Reading a minibinder's interface with a tail fiber assembly protein

The starting design is an 80-residue minibinder that lays its strands against the tail fiber assembly protein of Limnobaculum xujianqingii, or possibly one domain of it. All structures and binding effects here come from computation, not from experiment.

Target: MIKLKNLKPYTPEDPKFGSMVAYLQDDAGLDWYEAQKLFRPDTLKVATDNNGIIVAFEYDVSMLTPPDNFNVTEIPADEVPDDLENDGTWQIDTADKITKRILSGQEAIRVAEIEQKQRLNAVTALIDPLFDAVDLGIATADEKQRYDELRKYRVLLSRVDISKAPDIDWPEVP

Starting design: GEPSEFYPLYRVLNVDGREVHVLIHIDYEKKEPDFDNVYVRRIDELGLVILEPVSAGDLSRYLSEETREQIRKDVRKELQ

In silico complex, binder last:
Amino acid sequence: MIKLKNLKPYTPEDPKFGSMVAYLQDDAGLDWYEAQKLFRPDTLKVATDNNGIIVAFEYDVSMLTPPDNFNVTEIPADEVPDDLENDGTWQIDTADKITKRILSGQEAIRVAEIEQKQRLNAVTALIDPLFDAVDLGIATADEKQRYDELRKYRVLLSRVDISKAPDIDWPEVP
Amino acid sequence: GEPSEFYPLYRVLNVDGREVHVLIHIDYEKKEPDFDNVYVRRIDELGLVILEPVSAGDLSRYLSEETREQIRKDVRKELQ
């Protein structure tokens, strides 16, 4: 099983695909594109940060685009949990196993903060054109009703207390 | 239609003053980049890697014709 530690940007002496390609090498000086040839085809390739938190995984290693200074390892397919998701709650432990992680209180608050922001941005994008129609006095009755529903949802969403993460009762999207 | 063997071509671009990371596959049978198989890589606020496929209608937003031609030249030179 192949492990690459700390894939970082570098400039090869003879860049095979020119300067437009991002080249990475691990701590041992192994080039990322050469390393891809060494992985087994039937393993999951997993990118992790230095705490082992999984940030990407692919069976096709050519689709794996690890962030700078991240690690890559391969995991046998029969050791991959059926419910694996790329959601920040999975890690590679010190025994090289994929395990579910329990977020600390601070991590759970950070995840909830990000989710609240994403939901607020999404609903604002829906509200903005409806606001224009209402403000200009050309909204249909359906547009006005939808506008009122989305604004109520946005108010409830903004009032969500993220300090209670992970026990958050998100308002339902109308 | 899948490529039989490929290198990903991973490139950093400036689009509207932002770096944009593009993944482009190479078709070794045809010895050319596969511009129908392009992804933009994003890193979200949790640090998770997200690959978003680029539709044919959006391709010029990320890869101008001049840039695509330069990529073809680089790939052809490597695979000669």

The binder's first strand and second helix meet the target loop carrying F17, M20, V21 and A22. Binder L23, H25, Y39 and L51 gather around target M63, with R41 and I43 alongside at target T65 to P67. Binder V49 pairs backbones with target V55, and E45 and L46 reach a target helix at I114. Each mutant changes the binder and is compared with the parent sequence, the best design so far.

What does Y to L at position 7 do? Prediction: the mutant comes out behind. Y7, in the first strand, lies against target F17 and K37. L7 keeps F17 but trades K37 for V21 and Y33, and as the pose shifts, binder P8 leaves target Q36 and S62. The new greasy contacts apparently do not repay the rearrangement.

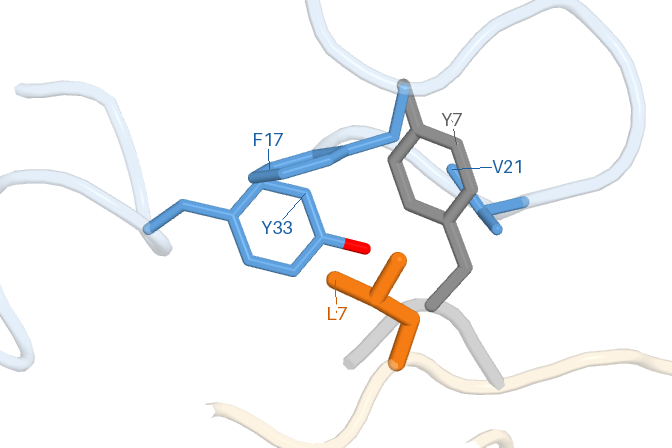
Y to L at position 7 near target F17, V21 and Y33, in the new pose, with the old side chain gray, the new one orange and target residues blue. Each close-up shows one of several predicted models, with close polar atoms joined by dashes; a bond that most other predictions lack is treated as absent in the text.

How does I to P at position 43 fare? Prediction: it greatly impairs binding. I43 rests on target P67, whereas the mutant finds no reliable placement. Proline lacks a backbone NH and may distort the fourth strand.

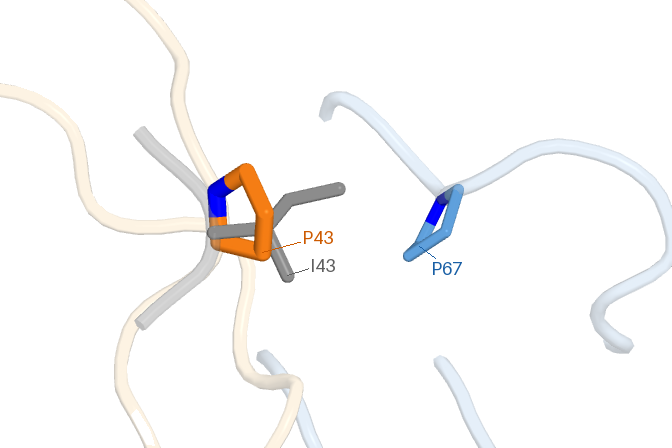
I to P at position 43, overlaid on the parent pose beside target P67.

What about L to Y at position 51, in the fifth strand? Prediction: the change is strongly unfavorable. L51 touches target M63, but with tyrosine the binder's location becomes uncertain. A rigid ring may fit this spot less readily than leucine.

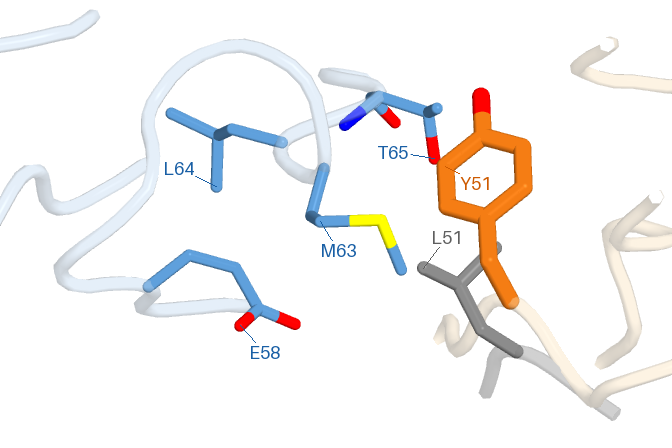
L to Y at position 51, overlaid on the parent pose near target M63 and T65.

What follows from P to H at position 8 with L to V at position 23? Prediction: the pair is harmful. H8 hydrogen-bonds to target S62 but gives up proline's contacts with Y33 and Q36. In the second strand, the shorter V23 only grazes target M63 and T65, which leucine covered. Either loss could be responsible.

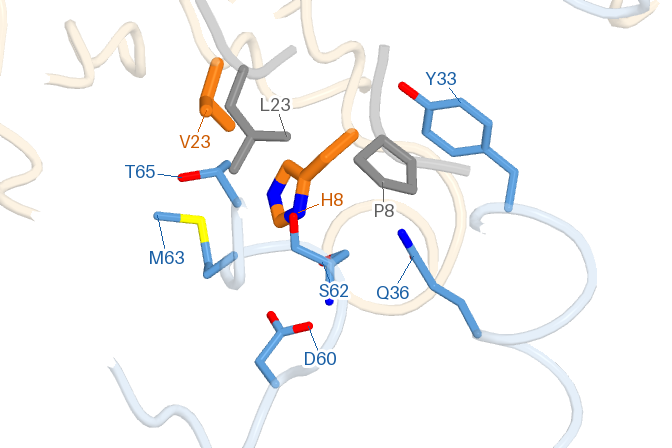
P to H at position 8 and L to V at position 23, with target Y33, S62, M63 and T65.

How does L to D at position 51 compare? Prediction: it falls far behind, with no dependable pose. A short, charged side chain is probably a poor substitute for leucine against greasy target M63.

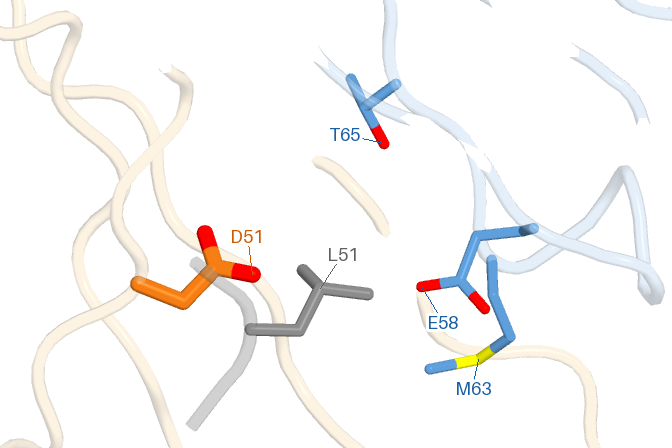
L to D at position 51 near target E58, M63 and T65.

What happens with H to W at position 25 and L to H at position 51? Prediction: together they impair binding. W25 spreads over target S62, M63, L64 and P66 but loses histidine's hydrogen bond to S62. H51 contacts target T65 in place of M63. The pose also shifts, so neither change can be blamed alone.

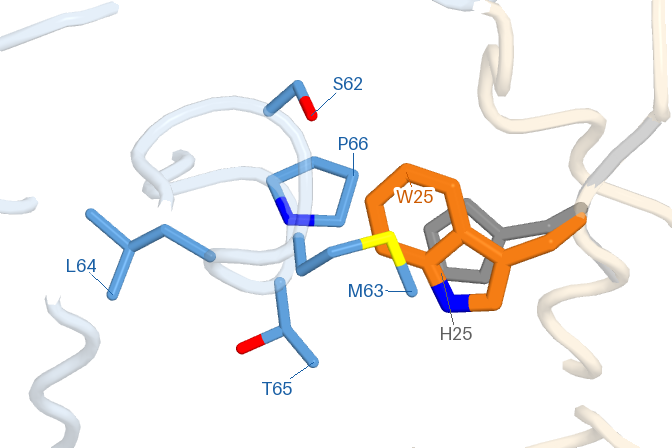
H to W at position 25, in the new pose beside target S62 to P66.

And P to Y at position 8 with Y to T at position 39? Prediction: this mutant is highly unfavorable and sits differently. Y8 keeps proline's contact with target Y33 and hydrogen-bonds to A22, Y33 and P66. In the fourth strand, T39 loses tyrosine's hold on target M63 and merely brushes T65. New hydrogen bonds need not mean a better design.

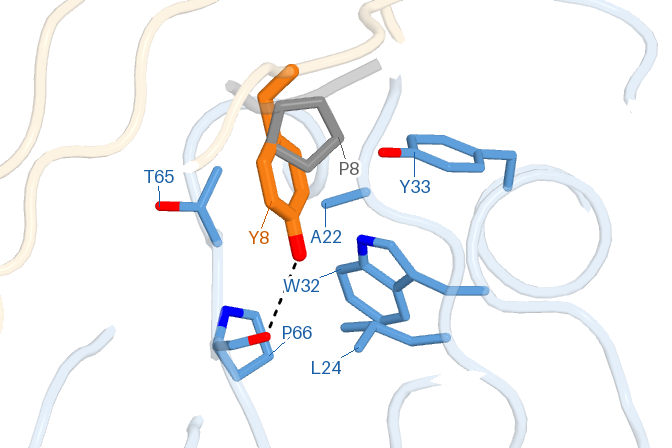
P to Y at position 8, in the new pose among target A22, Y33, T65 and P66.

What comes of E to D at position 45 plus L to F at position 51? Prediction: the combination is very harmful. The parent's E45 and L51 touch target I114 and M63, respectively, but the mutant cannot be placed with confidence. The ring at position 51 is a suspect, given the tyrosine result, though the shortened loop residue may also matter.

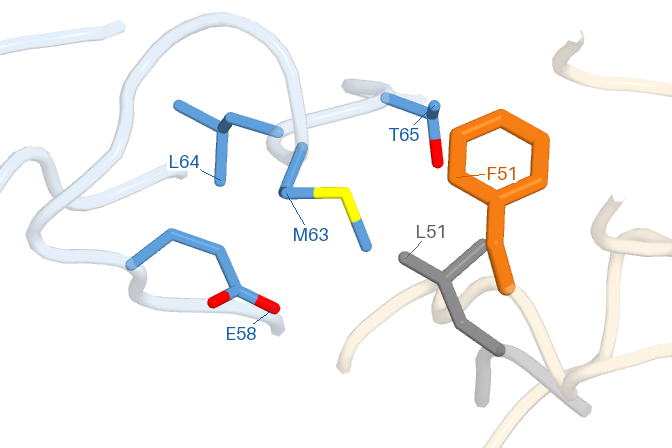
L to F at position 51, overlaid on the parent pose near target M63 and T65.

What is the effect of L to N at position 23? Prediction: binding is severely impaired. Asparagine replaces leucine's packing against target M63 and T65 with a hydrogen bond to T65, while binder R41 loses its bonds to the target backbone at T65 and P66. This spot seems to need nonpolar bulk.

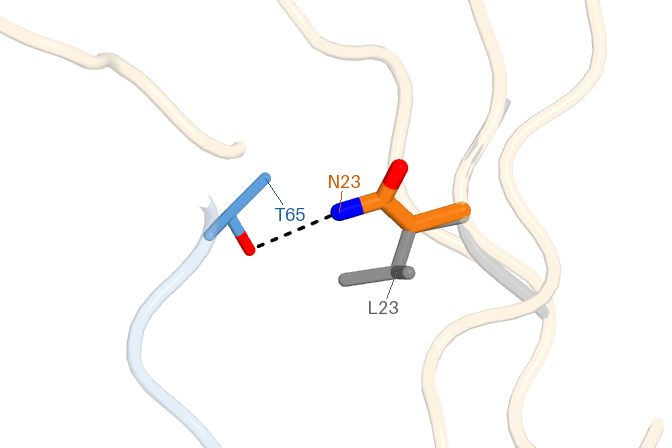
L to N at position 23, in the new pose beside target T65.

Where does V to P at position 49 land? Prediction: behind the parent sequence. V49 bonds through its backbone to target V55 and N86 and touches A56 and P67. P49 contacts target P67 and F70 in a shifted pose, with those bonds gone. Proline's inability to donate a hydrogen bond is a likely cause.

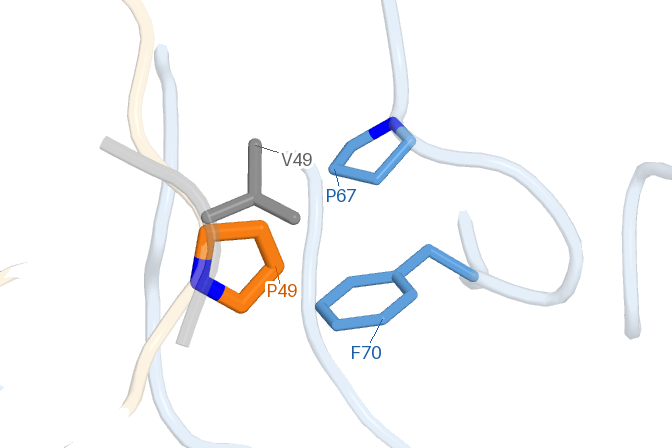
V to P at position 49, in the new pose with target P67 and F70.

What do Y to W at position 10 and L to Y at position 51 do together? Prediction: they are unfavorable. Y10 pairs backbones with target A22, while W10 only skims M20 and V21. Y51 swaps leucine's packing on target M63 for hydrogen bonds to M63 and T65. Tyrosine can therefore be accommodated here, although the contacts do not explain why it finds a pose only in this pairing.

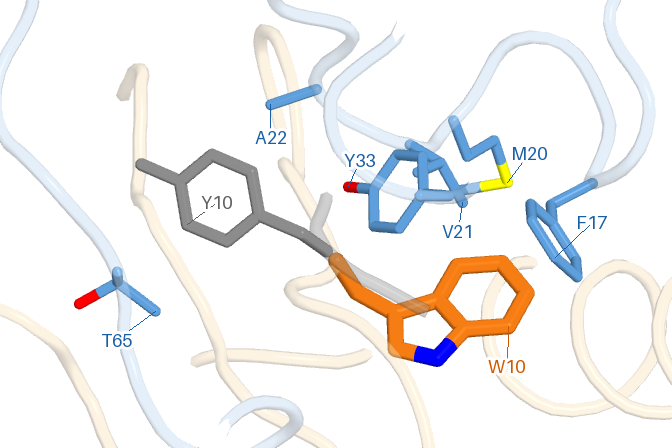
Y to W at position 10, with target M20, V21 and A22.

How about L to E at position 23 with L to T at position 51? Prediction: the mutant trails by a wide margin. E23 hydrogen-bonds to target T65, and T51 has no lasting target contact. Both leucines touched target M63, so uncovering that methionine is a plausible cost.

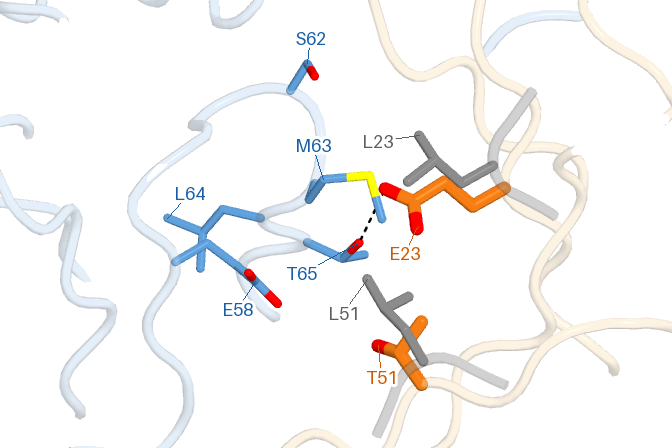
L to E at position 23 and L to T at position 51, near target M63 and T65.

What does L to E at position 51 do by itself? Prediction: it is very harmful, leaving the pose unresolved. Glutamate reaches farther than aspartate but presumably shares its drawback, a charge where leucine met target M63.

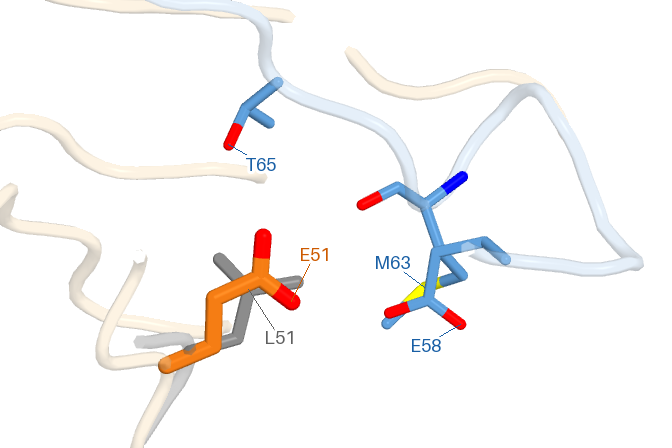
L to E at position 51, overlaid on the parent pose near target E58, M63 and T65.

What results from R to K at position 41 with Q to E at position 70? Prediction: the pair is strongly unfavorable. K41 keeps arginine's bond to the target backbone at T65 but not at P66, perhaps because lysine lacks a forked tip. In the second helix, E70 loses glutamine's contact with target M20. Their separate costs are unknown.

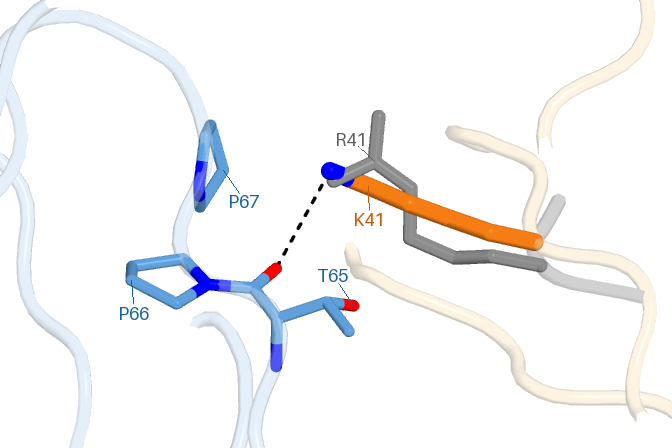
R to K at position 41, with target T65, P66 and P67.

How do Y to F at position 10 and E to W at position 45 fare? Prediction: the mutant comes out far ahead and becomes the parent sequence. F10 lies against target M20 and V21 instead of pairing with A22, and binder F6 gains target F17 and Y33, suggesting that the first strand resettles. W45 makes no consistent contact where glutamate touched target I114. Phenylalanine plausibly suits the greasy loop, but neither change is tested alone.

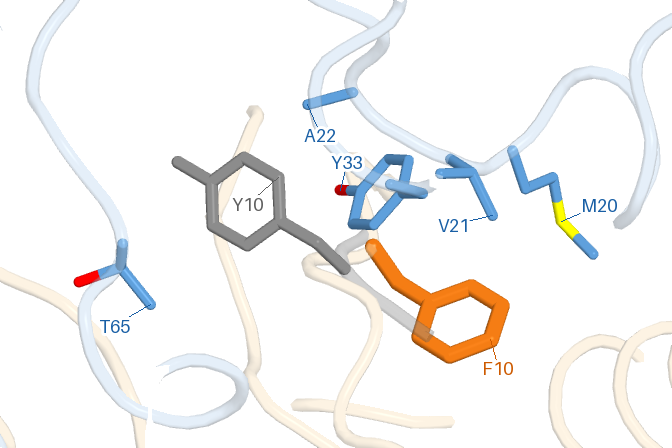
Y to F at position 10, with target M20, V21 and A22.

What does P to I at position 8 do in this background? Prediction: it improves binding, and is carried forward. P8 now touches target V21 and Y33. Isoleucine keeps both and adds F17, although binder F6 loses target Y33. A branched, nonpolar side chain that favors strands probably suits this hydrophobic cluster.

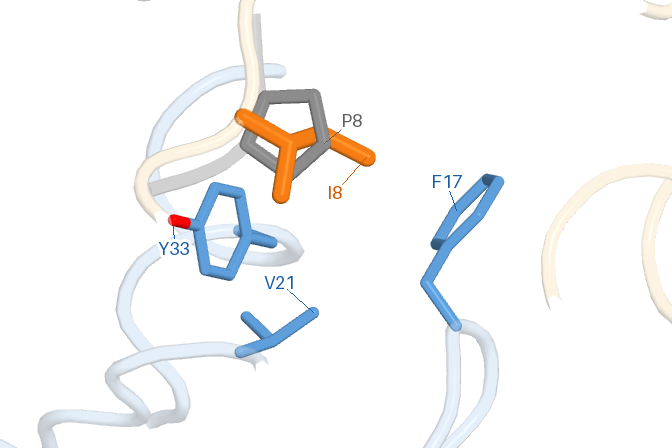
P to I at position 8, among target F17, V21 and Y33.

What about E to Y at position 5 with D to Y at position 74? Prediction: the mutant drops far behind. Y5 removes a like charge near target D60 and contacts S62 and M63. Y74 trades aspartate's contacts with target F17 and G18 for backbone bonds at S19 and M20. Meanwhile, binder Y7 and R41 lose their bonds to target S62 and T65, which may outweigh the gains.

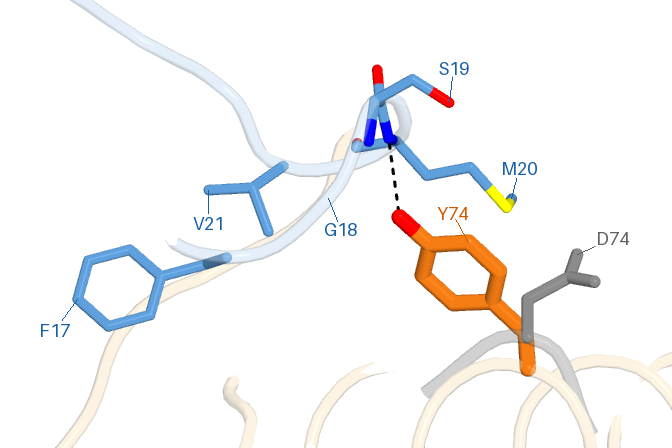
D to Y at position 74, in the new pose beside target F17 to V21.

The best design carries Y to F at position 10, E to W at position 45 and P to I at position 8. It is predicted to bind far better than the start, with a confidently modelled interface in which W45 now reaches target R110, V111 and I114.

Final design: GEPSEFYILFRVLNVDGREVHVLIHIDYEKKEPDFDNVYVRRIDWLGLVILEPVSAGDLSRYLSEETREQIRKDVRKELQ

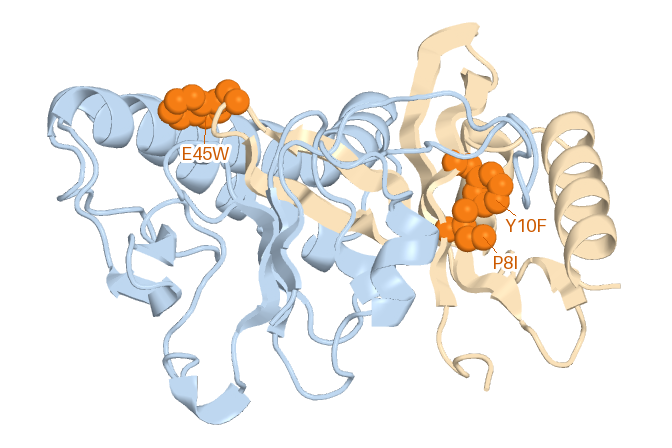
The final complex, with the target pale blue, the binder pale orange and the changed side chains as orange spheres.

For this target, the predictions favor a nonpolar first strand, with binder I8 against target F17, V21 and Y33, and F10 against M20 and V21. W45 at the target helix belongs to the favored combination, though its own contribution is uncertain. They also favor leucines at binder positions 23 and 51, although L51 makes no direct contact in the final model. Around target M63 to P67, the favored design keeps binder Y39 and I43 for packing and R41 for hydrogen bonding, while V49 supplies backbone pairing with target V55.

The predictions disfavor proline at binder positions 43 and 49, polar replacements at 23, and acidic or aromatic ones at 51. Above all, they caution against trading established nonpolar packing for new hydrogen bonds.